# Mutational analysis of an antibody Fv against a bacterial multidrug transporter

The starting design is an antibody Fv whose loops sit on a patch of helices and strands in a bacterial multidrug transporter, possibly a single domain of it. All structures and binding outcomes here come from computational prediction, not measurement.

Target: MAKLLFNITNGTNNPTKASLGFMLARTAVEEGHEVQVFLNADAVSLIRKPVLDSLVGLGTGKLSEHFNILVDAKVPIYVSAISCEIRGVTEKDLEEANSIKVFPKTLLNLSLQADRTFVY

Starting design: VH: QVQLQQSGPRLVRPSQTLSLTCAISGDSISSIGSFWSWIRQSPSRGLEWLGRTHYYEGWLNDYAVSVKSRITVNPDTSRNQFTLQLNSVTPEDTALYYCARTSYEEEDFGYIYFDYWGQGTLVTVSS VL: QSALTQPASVSGSPGQSITISCTGTSSDPRHENYVNWYQQHPDKAPKVLLYEVDTRASGVSSRFSGSKSGNTASLTISGLQAEDQADYHCSSSASGSQWVFGGGTKLTVL

Folding the sequences together gives this model.
């Protein structure tokens, strides 16, 4: 059992890596680890419903399937506040995606407390 | 250096539309991470944020709840400027109007404050 | 939620420290970092002093410091000087991409 942080930075700009980051976070939950996810930069758009429901990675599966498993497992999904402001990701988008809007200090604190951090 | 230059009439009659323009130099209105706001100031209400526009894969607007039904902020990329339109004004809309920019701070992880302000335009609403 | 409360005025003598409060800021940890402070001299636009609660903008004296506890943010000016006489405004983010300002505080240097 380890405390793992997944910092996902790719969004619709790289669907395969975006889905891969979520897939590996899901796999870590299935292996019995404590998992936290942080969406930064382009990745914040992934929680918008049209994107969440349609994004598929080449060989890394459907984003919605990975996401739903993480939500069912009560994995906290943090989303960069500044990235959201720039990209028009709304409070409604965050509520519908069970996601938490946070600031850069939160990422630093999460990383300092994690046993390992992965960036996608 | 970013500069914001305001223009527009200083007297508006009740029920008409208040219209102001903010011309931008030293930055592009469509720069990613730059947000363009209108803010007004009166003795009774202090500073009051009205709304903003910014560009990300199209123009995105946010308006203060108190004026949402009457306000429009319009970008004009060809002139590198943005306008405020406030409909159906009353004497309560008399104020000193500012345009202002918010952007990422290059040295930080990103946070927002109003870093450049126009010179202000005192608009009086009266008959 | 939409209103920030500041004292209408404060005063102090040169060399003293004064504190201006701003109540009604979010206590939600996810929103706490958007509290800013602006200084405004007569007939001029506001100028940022502090952002993200306690971070000084470039060129701002270390005499200006900020803090926040619960839903109250504070601006402290130490070593008060005549040029500090101005209006001071706090601002905070609110849900729905809203920005709110306090009513402003007039600082008089005696």
């Amino acid at each position: 059992m380890a405390k793992l942080l997944f910092n996902i930075t790719n969004g619709t700009n790289n669907p395969t890596k975006a889905s891969l980051g979520f897939m590996l976070a899901r796999t870590a939950v299935e292996e019995g680890h404590e998992v936290q996810v942080f969406l930064n930069a382009d990745a914040v758009s992934l929680i918008r419903k049209p994107v969440l429901d349609s994004l598929v990675g080449l060989g890394t599966g459907k984003l919605s399937e990975h996401f739903n498993i993480l939500v069912d497992a009560k994995v906290p999904i943090y989303v960069s506040a500044i990235s959201c402001e720039i990209r028009g990701v709304t409070e409604k988008d965050l509520e519908e995606a069970n996601s938490i809007k946070v600031f850069p200090k939160t990422l630093l604190n999460l990383s300092l407390q994690a046993d390992r951090t992965f960036v996608y | 250096q970013v500069q914001l230059q305001q223009s527009g009439p200083r007297l508006v009659r009740p029920s008409q539309t208040l219209s102001l323009t903010c011309a931008i130099s030293g930055d592009s209105i469509s720069s990613i991470g730059s947000f363009w706001s209108w803010i007004r100031q009166s003795p009774s209400r202090g500073l009051e944020w009205l709304g903003r526009t910014h560009y990300y894969e199209g123009w995105l607007n946010d308006y203060a709840v108190s004026v949402k039904s009457r306000i429009t902020v319009n970008p004009d990329t060809s002139r590198n400027q943005f306008t405020l339109q406030l409909n159906s004004v009353t004497p309560e809309d008399t104020a000193l109007y500012y345009c202002a920019r918010t952007s990422y701070e290059e040295e930080d992880f990103g946070y927002i404050y109003f870093d450049y302000w126009g010179q202000g335009t005192l608009v009086t609403v009266s008959s | 939620q939409s209103a920030l409360t500041q004292p209408a005025s404060v005063s102090g003598s040169p060399g003293q420290s004064i504190t201006i409060s701003c109540t009604g800021t979010s206590s939600d940890p996810r929103h706490e970092n958007y509290v800013n402070w602006y200084q405004q001299h007569p007939d001029k636009a506001p100028k940022v002093l502090l952002y993200e609660v306690d971070t000084r903008a470039s060129g701002v004296s270390s005499r200006f410091s900020g803090s926040k506890s619960g839903n109250t943010a504070s601006l402290t000016i130490s070593g008060l000087q005549a040029e500090d006489q101005a209006d001071y405004h706090c601002s905070s983010s609110a849900s729905g991409s809203q920005w709110v300002f306090g009513g402003g505080t007039k600082l008089t240097v005696l």

Numbering is sequential along each chain. Heavy Phe35, Tyr56, Tyr104 and Ile112 cover the target helix bearing Ile82, Glu85, Ile86 and Arg87. Heavy Arg52 forms a salt bridge with target Glu85, and heavy His54 hydrogen-bonds to the helix backbone. Alongside, heavy Phe109 meets target Pro104, light Tyr34 meets target Ile82 and Phe103, and light Arg30 lies against target Ile100 and Lys101.

Each mutant is built from, and compared with, the best design so far: the incumbent.

## Heavy F35L+L60Q+F109V and light H31F

This mutant is predicted to weaken binding greatly. It yields no reliable pose, so its contacts are unknown. Shrinking both phenylalanines may cost packing against target Glu85, Ile86 and Pro104.

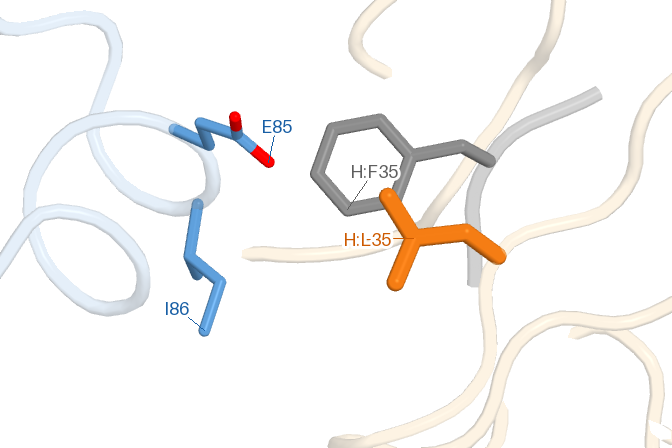
Heavy F35L beside target Glu85 and Ile86, with the old side chain gray, the new one orange and target residues blue. In every panel, a dashed line is a polar contact in that particular model; the text counts only contacts that most of the models share.

## Heavy L60R and light H31R+V53T+S93E

The combination is predicted to be beneficial and becomes the incumbent. Where light His31 only grazed the target, Arg31 forms a salt bridge with target Glu91 and rests against target Lys101 despite their like charge. Light Arg30 gains a backbone hydrogen bond to that lysine. These gains may outweigh placing light Glu93 near the equally negative target Glu85.

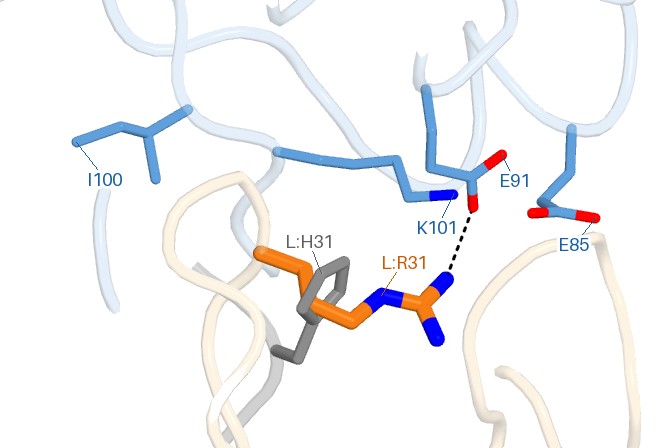
Light H31R near target Glu91 and Lys101, with the old binder laid onto the new pose.

## Light P29E+E32R+T55R+S95D

The mutant scores below the incumbent. Light Glu32 hydrogen-bonds to target Thr106 and the backbone of target Lys101 and Phe103; arginine trades these bonds for a salt bridge with target Glu85. Light Arg55 loses the threonine's hydrogen bond to target Lys105, and light Asp95 may repel target Glu91.

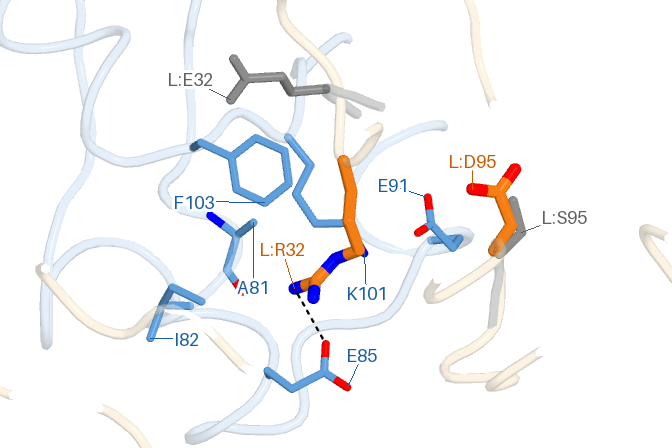
Light E32R+S95D near target Glu85, Glu91 and Lys101, with the old binder laid onto the new pose.

## Heavy F35W+Y104F+G110E and light Y34F

These mutations are predicted to be strongly deleterious. No dependable complex emerges to show why. The rings facing target Ile82, Ile86 and Phe103 stay aromatic, but added bulk, lost hydroxyls or the new CDR-H3 charge could each disturb the fit.

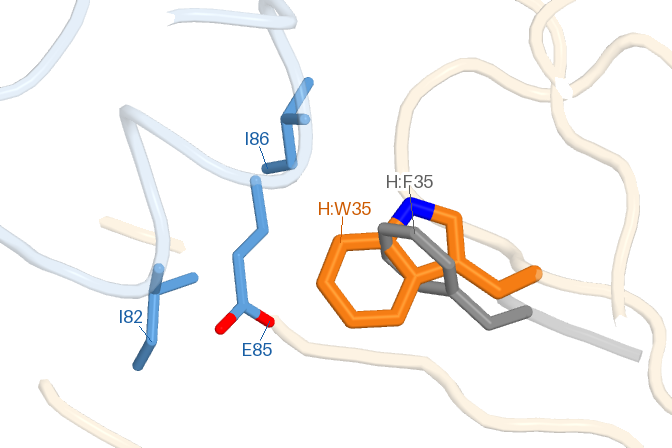
Heavy F35W with target Ile82, Glu85 and Ile86.

## Heavy R60S+Y104I and light R30N+E32L

Weaker binding is predicted. In CDR-L1, Asn30 loses the arginine's salt bridge with target Glu95, and both mutated positions lose their backbone bonds to target Lys101. Light Leu32 still lies against target Val102 and Phe103, suggesting that packing cannot replace the polar network. Heavy Ile104 also gives up target Ile86.

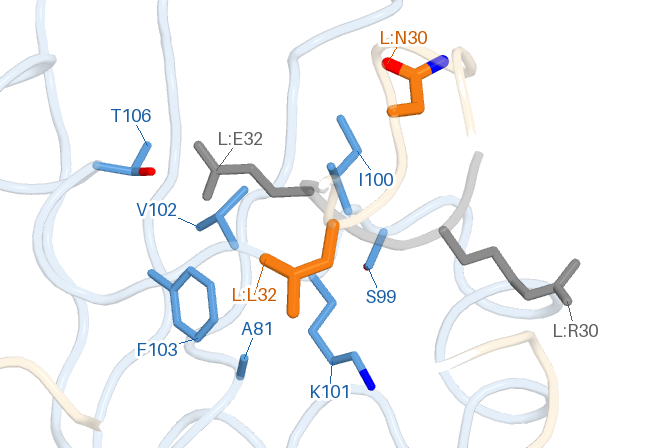
Light E32L+R30N with target Ile100, Lys101, Phe103 and Thr106.

## Heavy Y56K+E106W and light D54Q+E93K

This set scores far below the incumbent and cannot be placed with confidence. It removes the acids that pair heavy Glu106 with target Arg87 and light Asp54 with target Lys105. Lysine also replaces heavy Tyr56 beside target Arg87, so poorer charge matching is a plausible cause.

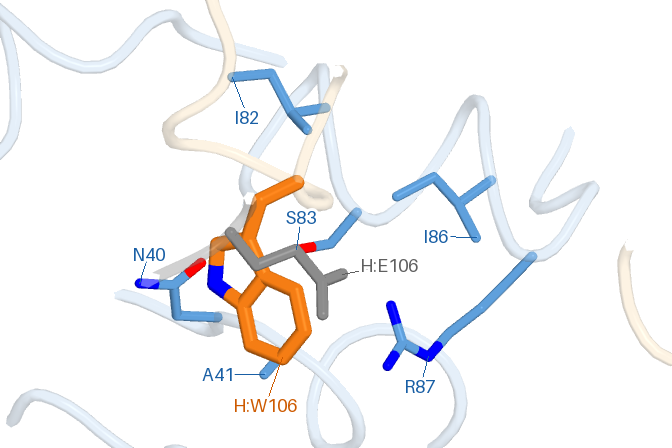
Heavy E106W near target Ala41, Ser83 and Arg87, with the mutant laid onto the incumbent's pose.

## Heavy G110K+I112G

The pair is predicted to strengthen binding and is carried forward. Heavy Lys110 only brushes target Ile82, and heavy Gly112 abandons the isoleucine's packing on target Ile82 and Phe103. Between them, however, heavy Tyr111 now settles against target Ala81 and Ile82 and hydrogen-bonds to target Glu85. The altered CDR-H3 may give this ring room to engage.

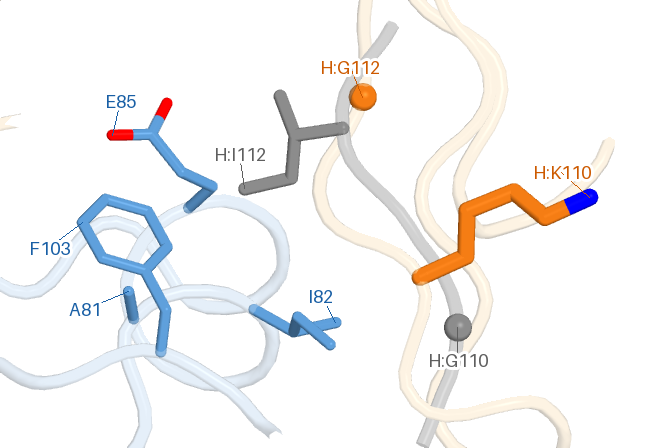
Heavy G110K+I112G with target Ala81, Ile82, Glu85 and Phe103.

## Heavy K110G+G112I and light R31H+E93S

Restoring these starting residues is predicted to be harmful. Light His31 offers target Glu91 a hydrogen bond in place of a salt bridge, and heavy Glu106 loses its bond to target Ser83. Renewed packing of heavy Ile112 on target Ile82 and polar gains elsewhere apparently do not compensate.

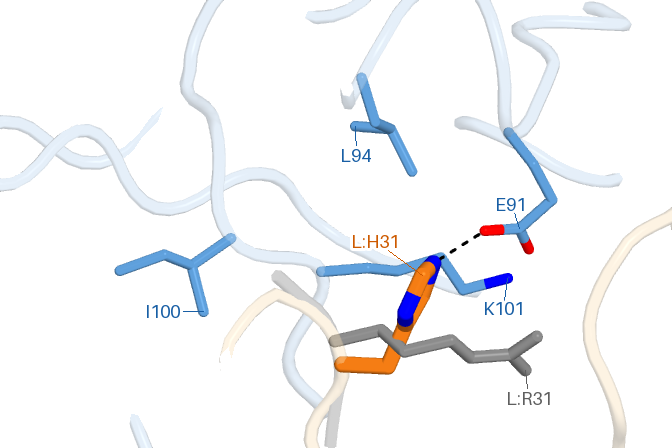
Light R31H with target Glu91, Leu94, Ile100 and Lys101.

## Heavy I29V+S103L+Y113V and light S97G

This mutant scores above the incumbent and replaces it. None of the mutated heavy positions holds a steady target contact before or after, and light Gly97 just reaches target Glu91. The benefit is probably indirect: heavy Tyr111 gains a hydrogen bond to target Lys101, light Arg30 a salt bridge with target Glu95, and light Glu52 packing against target Lys105.

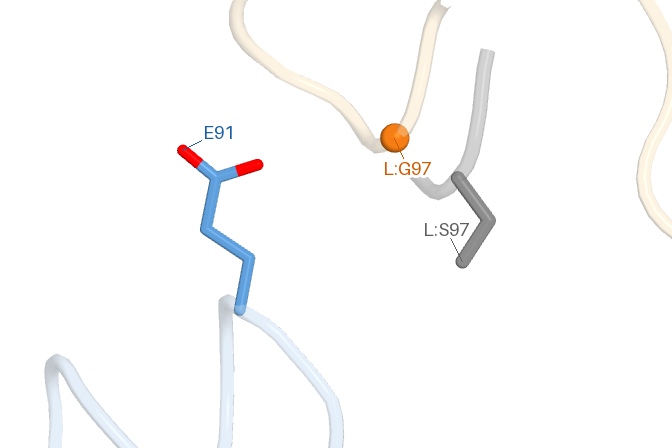
Light S97G beside target Glu91.

## Heavy F109E+K110Y+Y111W and light Y34F

The changes are predicted to be deleterious. Heavy Trp111 keeps the tyrosine's packing but not its hydrogen bond to target Lys101. Heavy Glu109 leaves target Pro104, whose nonpolar ring probably suits phenylalanine better. Light Phe34 still meets target Phe103, while light Asp54 loses its salt bridge with target Lys105.

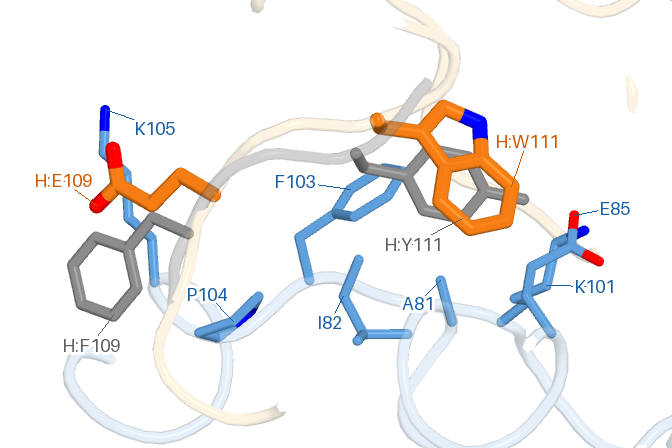
Heavy Y111W+F109E with target Ile82, Lys101, Pro104 and Lys105.

## Heavy D108T and light E93S

This pair is predicted to weaken binding sharply. Light Ser93 relieves the like-charge contact with target Glu85 but forfeits a salt bridge with target Lys101, which also loses its bond to heavy Tyr111. Heavy Asp108 only skimmed the target, so the disruption around that lysine seems the likelier cause, though neither mutation is tested alone.

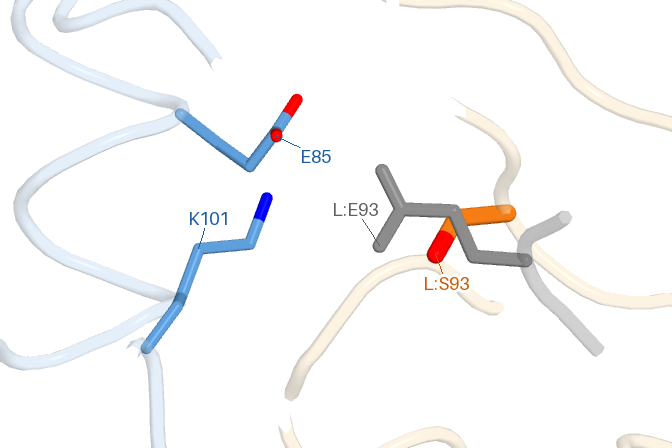
Light E93S with target Glu85 and Lys101.

## Heavy K110G and light R31H

The double reversion scores below the incumbent. Direct contacts explain little: heavy position 110 still grazes target Ile82, and light position 31 still rests on target Lys101. Heavy Tyr111 and Glu106 lose packing on target Ile82 and Ser83, respectively, suggesting a shift in CDR-H3.

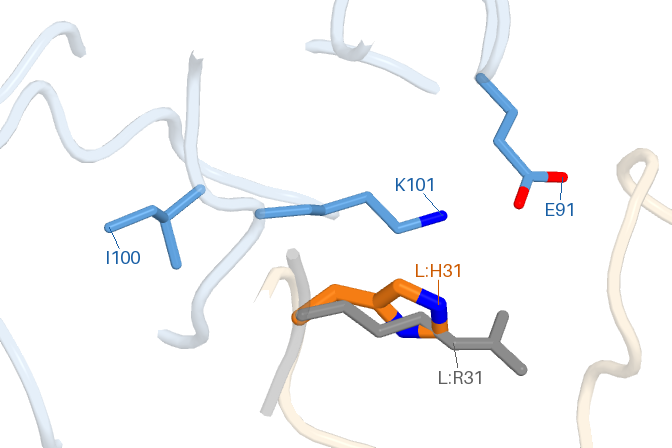
Light R31H with target Glu91, Ile100 and Lys101.

## Heavy F35W+H54Y+Y56F+Y104R

These mutations are predicted to be very harmful. The new aromatics preserve their predecessors' contacts, but heavy Arg104 loses the tyrosine's packing on target Ile82 and Glu85, and heavy Glu106 detaches from target Ala41 and Ser83. Arginine may be a poor cover for this partly hydrophobic helix face.

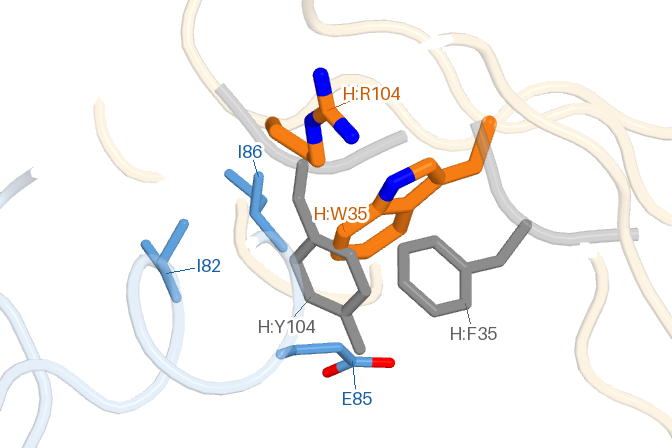
Heavy Y104R+F35W with target Ile82, Glu85 and Ile86.

## Heavy L103S+K110D and light R31H+G97S

Binding is predicted to weaken. Heavy Asp110 and light Ser97 lose glancing contacts, and heavy Glu106 no longer packs against target Ser83, while light His31 adds packing on target Glu91. These modest changes do not clearly explain the result.

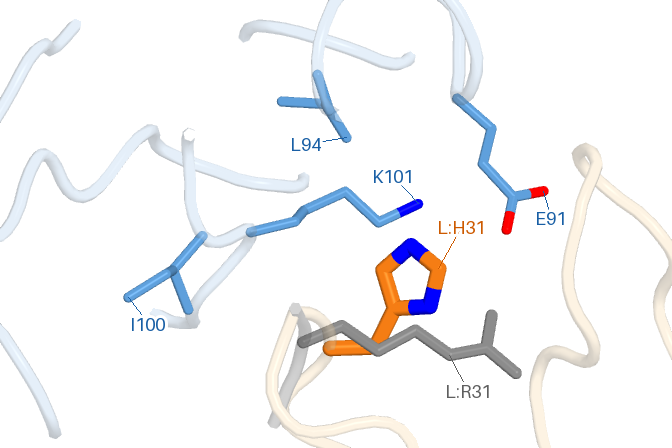
Light R31H among target Glu91, Leu94, Ile100 and Lys101.

## Heavy Y104W+Y111S and light D28Y+Y34R

The mutant scores far below the incumbent, with no trustworthy pose. It removes the rings of heavy Tyr111 and light Tyr34 from target Phe103 and enlarges the ring over target Ile82 and Ile86, plausibly disrupting the central packing.

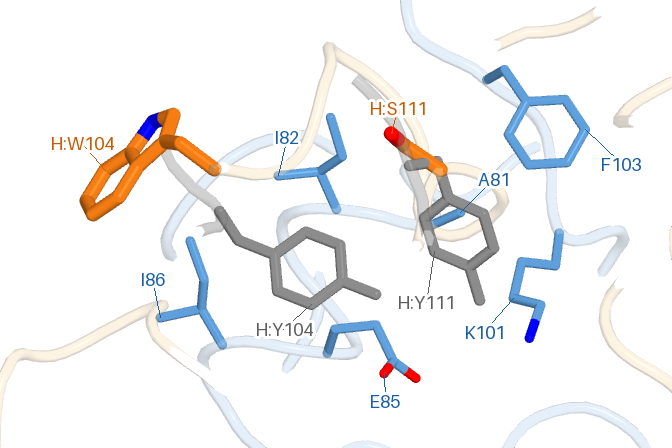
Heavy Y111S+Y104W near target Ile82, Ile86 and Phe103, with the mutant laid onto the incumbent's pose.

## Heavy F109S+Y111A and light E52G+G96D

This combination is predicted to be strongly deleterious, and its placement is uncertain. Small residues replace side chains that covered target Ile82, Phe103, Pro104 and Lys105, probably leaving gaps. Light Asp96 may also repel target Glu91, to which the glycine backbone was hydrogen-bonded.

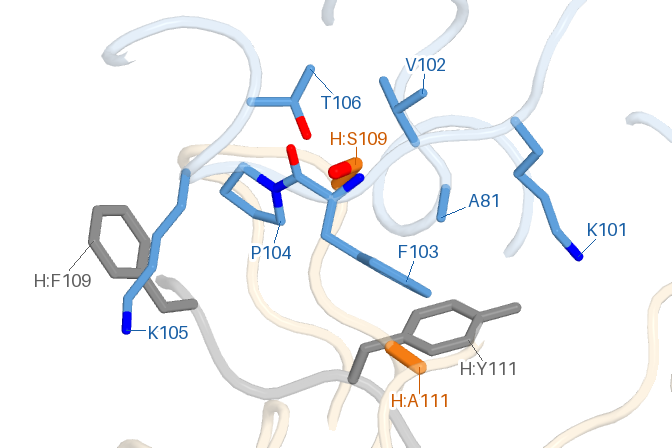
Heavy Y111A+F109S near target Phe103, Pro104 and Lys105, with the mutant laid onto the incumbent's pose.

## Final design and target preferences

The best design carries heavy I29V+L60R+S103L+G110K+I112G+Y113V and light H31R+V53T+S93E+S97G. It scores far above the start and has a confidently predicted interface.

Final design: VH: QVQLQQSGPRLVRPSQTLSLTCAISGDSVSSIGSFWSWIRQSPSRGLEWLGRTHYYEGWRNDYAVSVKSRITVNPDTSRNQFTLQLNSVTPEDTALYYCARTLYEEEDFKYGVFDYWGQGTLVTVSS VL: QSALTQPASVSGSPGQSITISCTGTSSDPRRENYVNWYQQHPDKAPKVLLYETDTRASGVSSRFSGSKSGNTASLTISGLQAEDQADYHCSSEASGGQWVFGGGTKLTVL

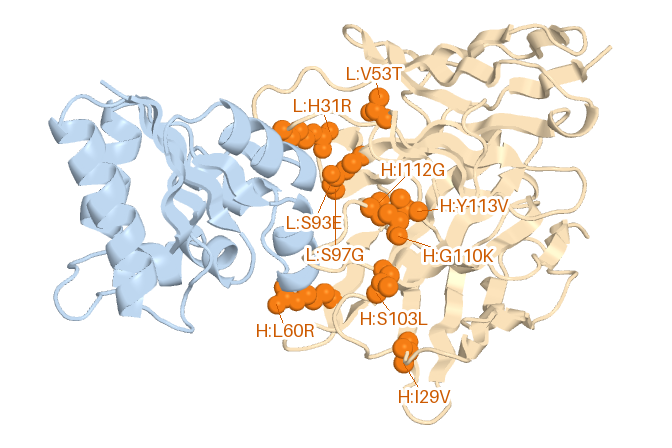
The final complex, with the target pale blue, the binder pale orange and side chains that differ from the start as orange spheres.

The predictions favor an aromatic center. Heavy Phe35, Tyr56 and Tyr104 cover the target helix, while heavy Phe109 and light Tyr34 cover target Pro104 and Phe103. Heavy Tyr111 spans both surfaces and hydrogen-bonds to target Lys101, apparently helped by its flanking lysine and glycine.

Around this center, they favor complementary charges: acids at heavy 106, light 54 and light 93 for target Arg87, Lys105 and Lys101, and arginine at light 30 for target Glu95. Light Glu32 supplies hydrogen bonds along the target strand and beyond it. Every mutant returning light Arg31 to histidine scores lower, although other mutations always accompany that change.

Because mutations come in groups, these preferences are inferences. On that basis, the predictions argue against shrinking the central rings, replacing them with charged side chains, removing the paired acids or breaking the CDR-L1 backbone bonds to target Lys101.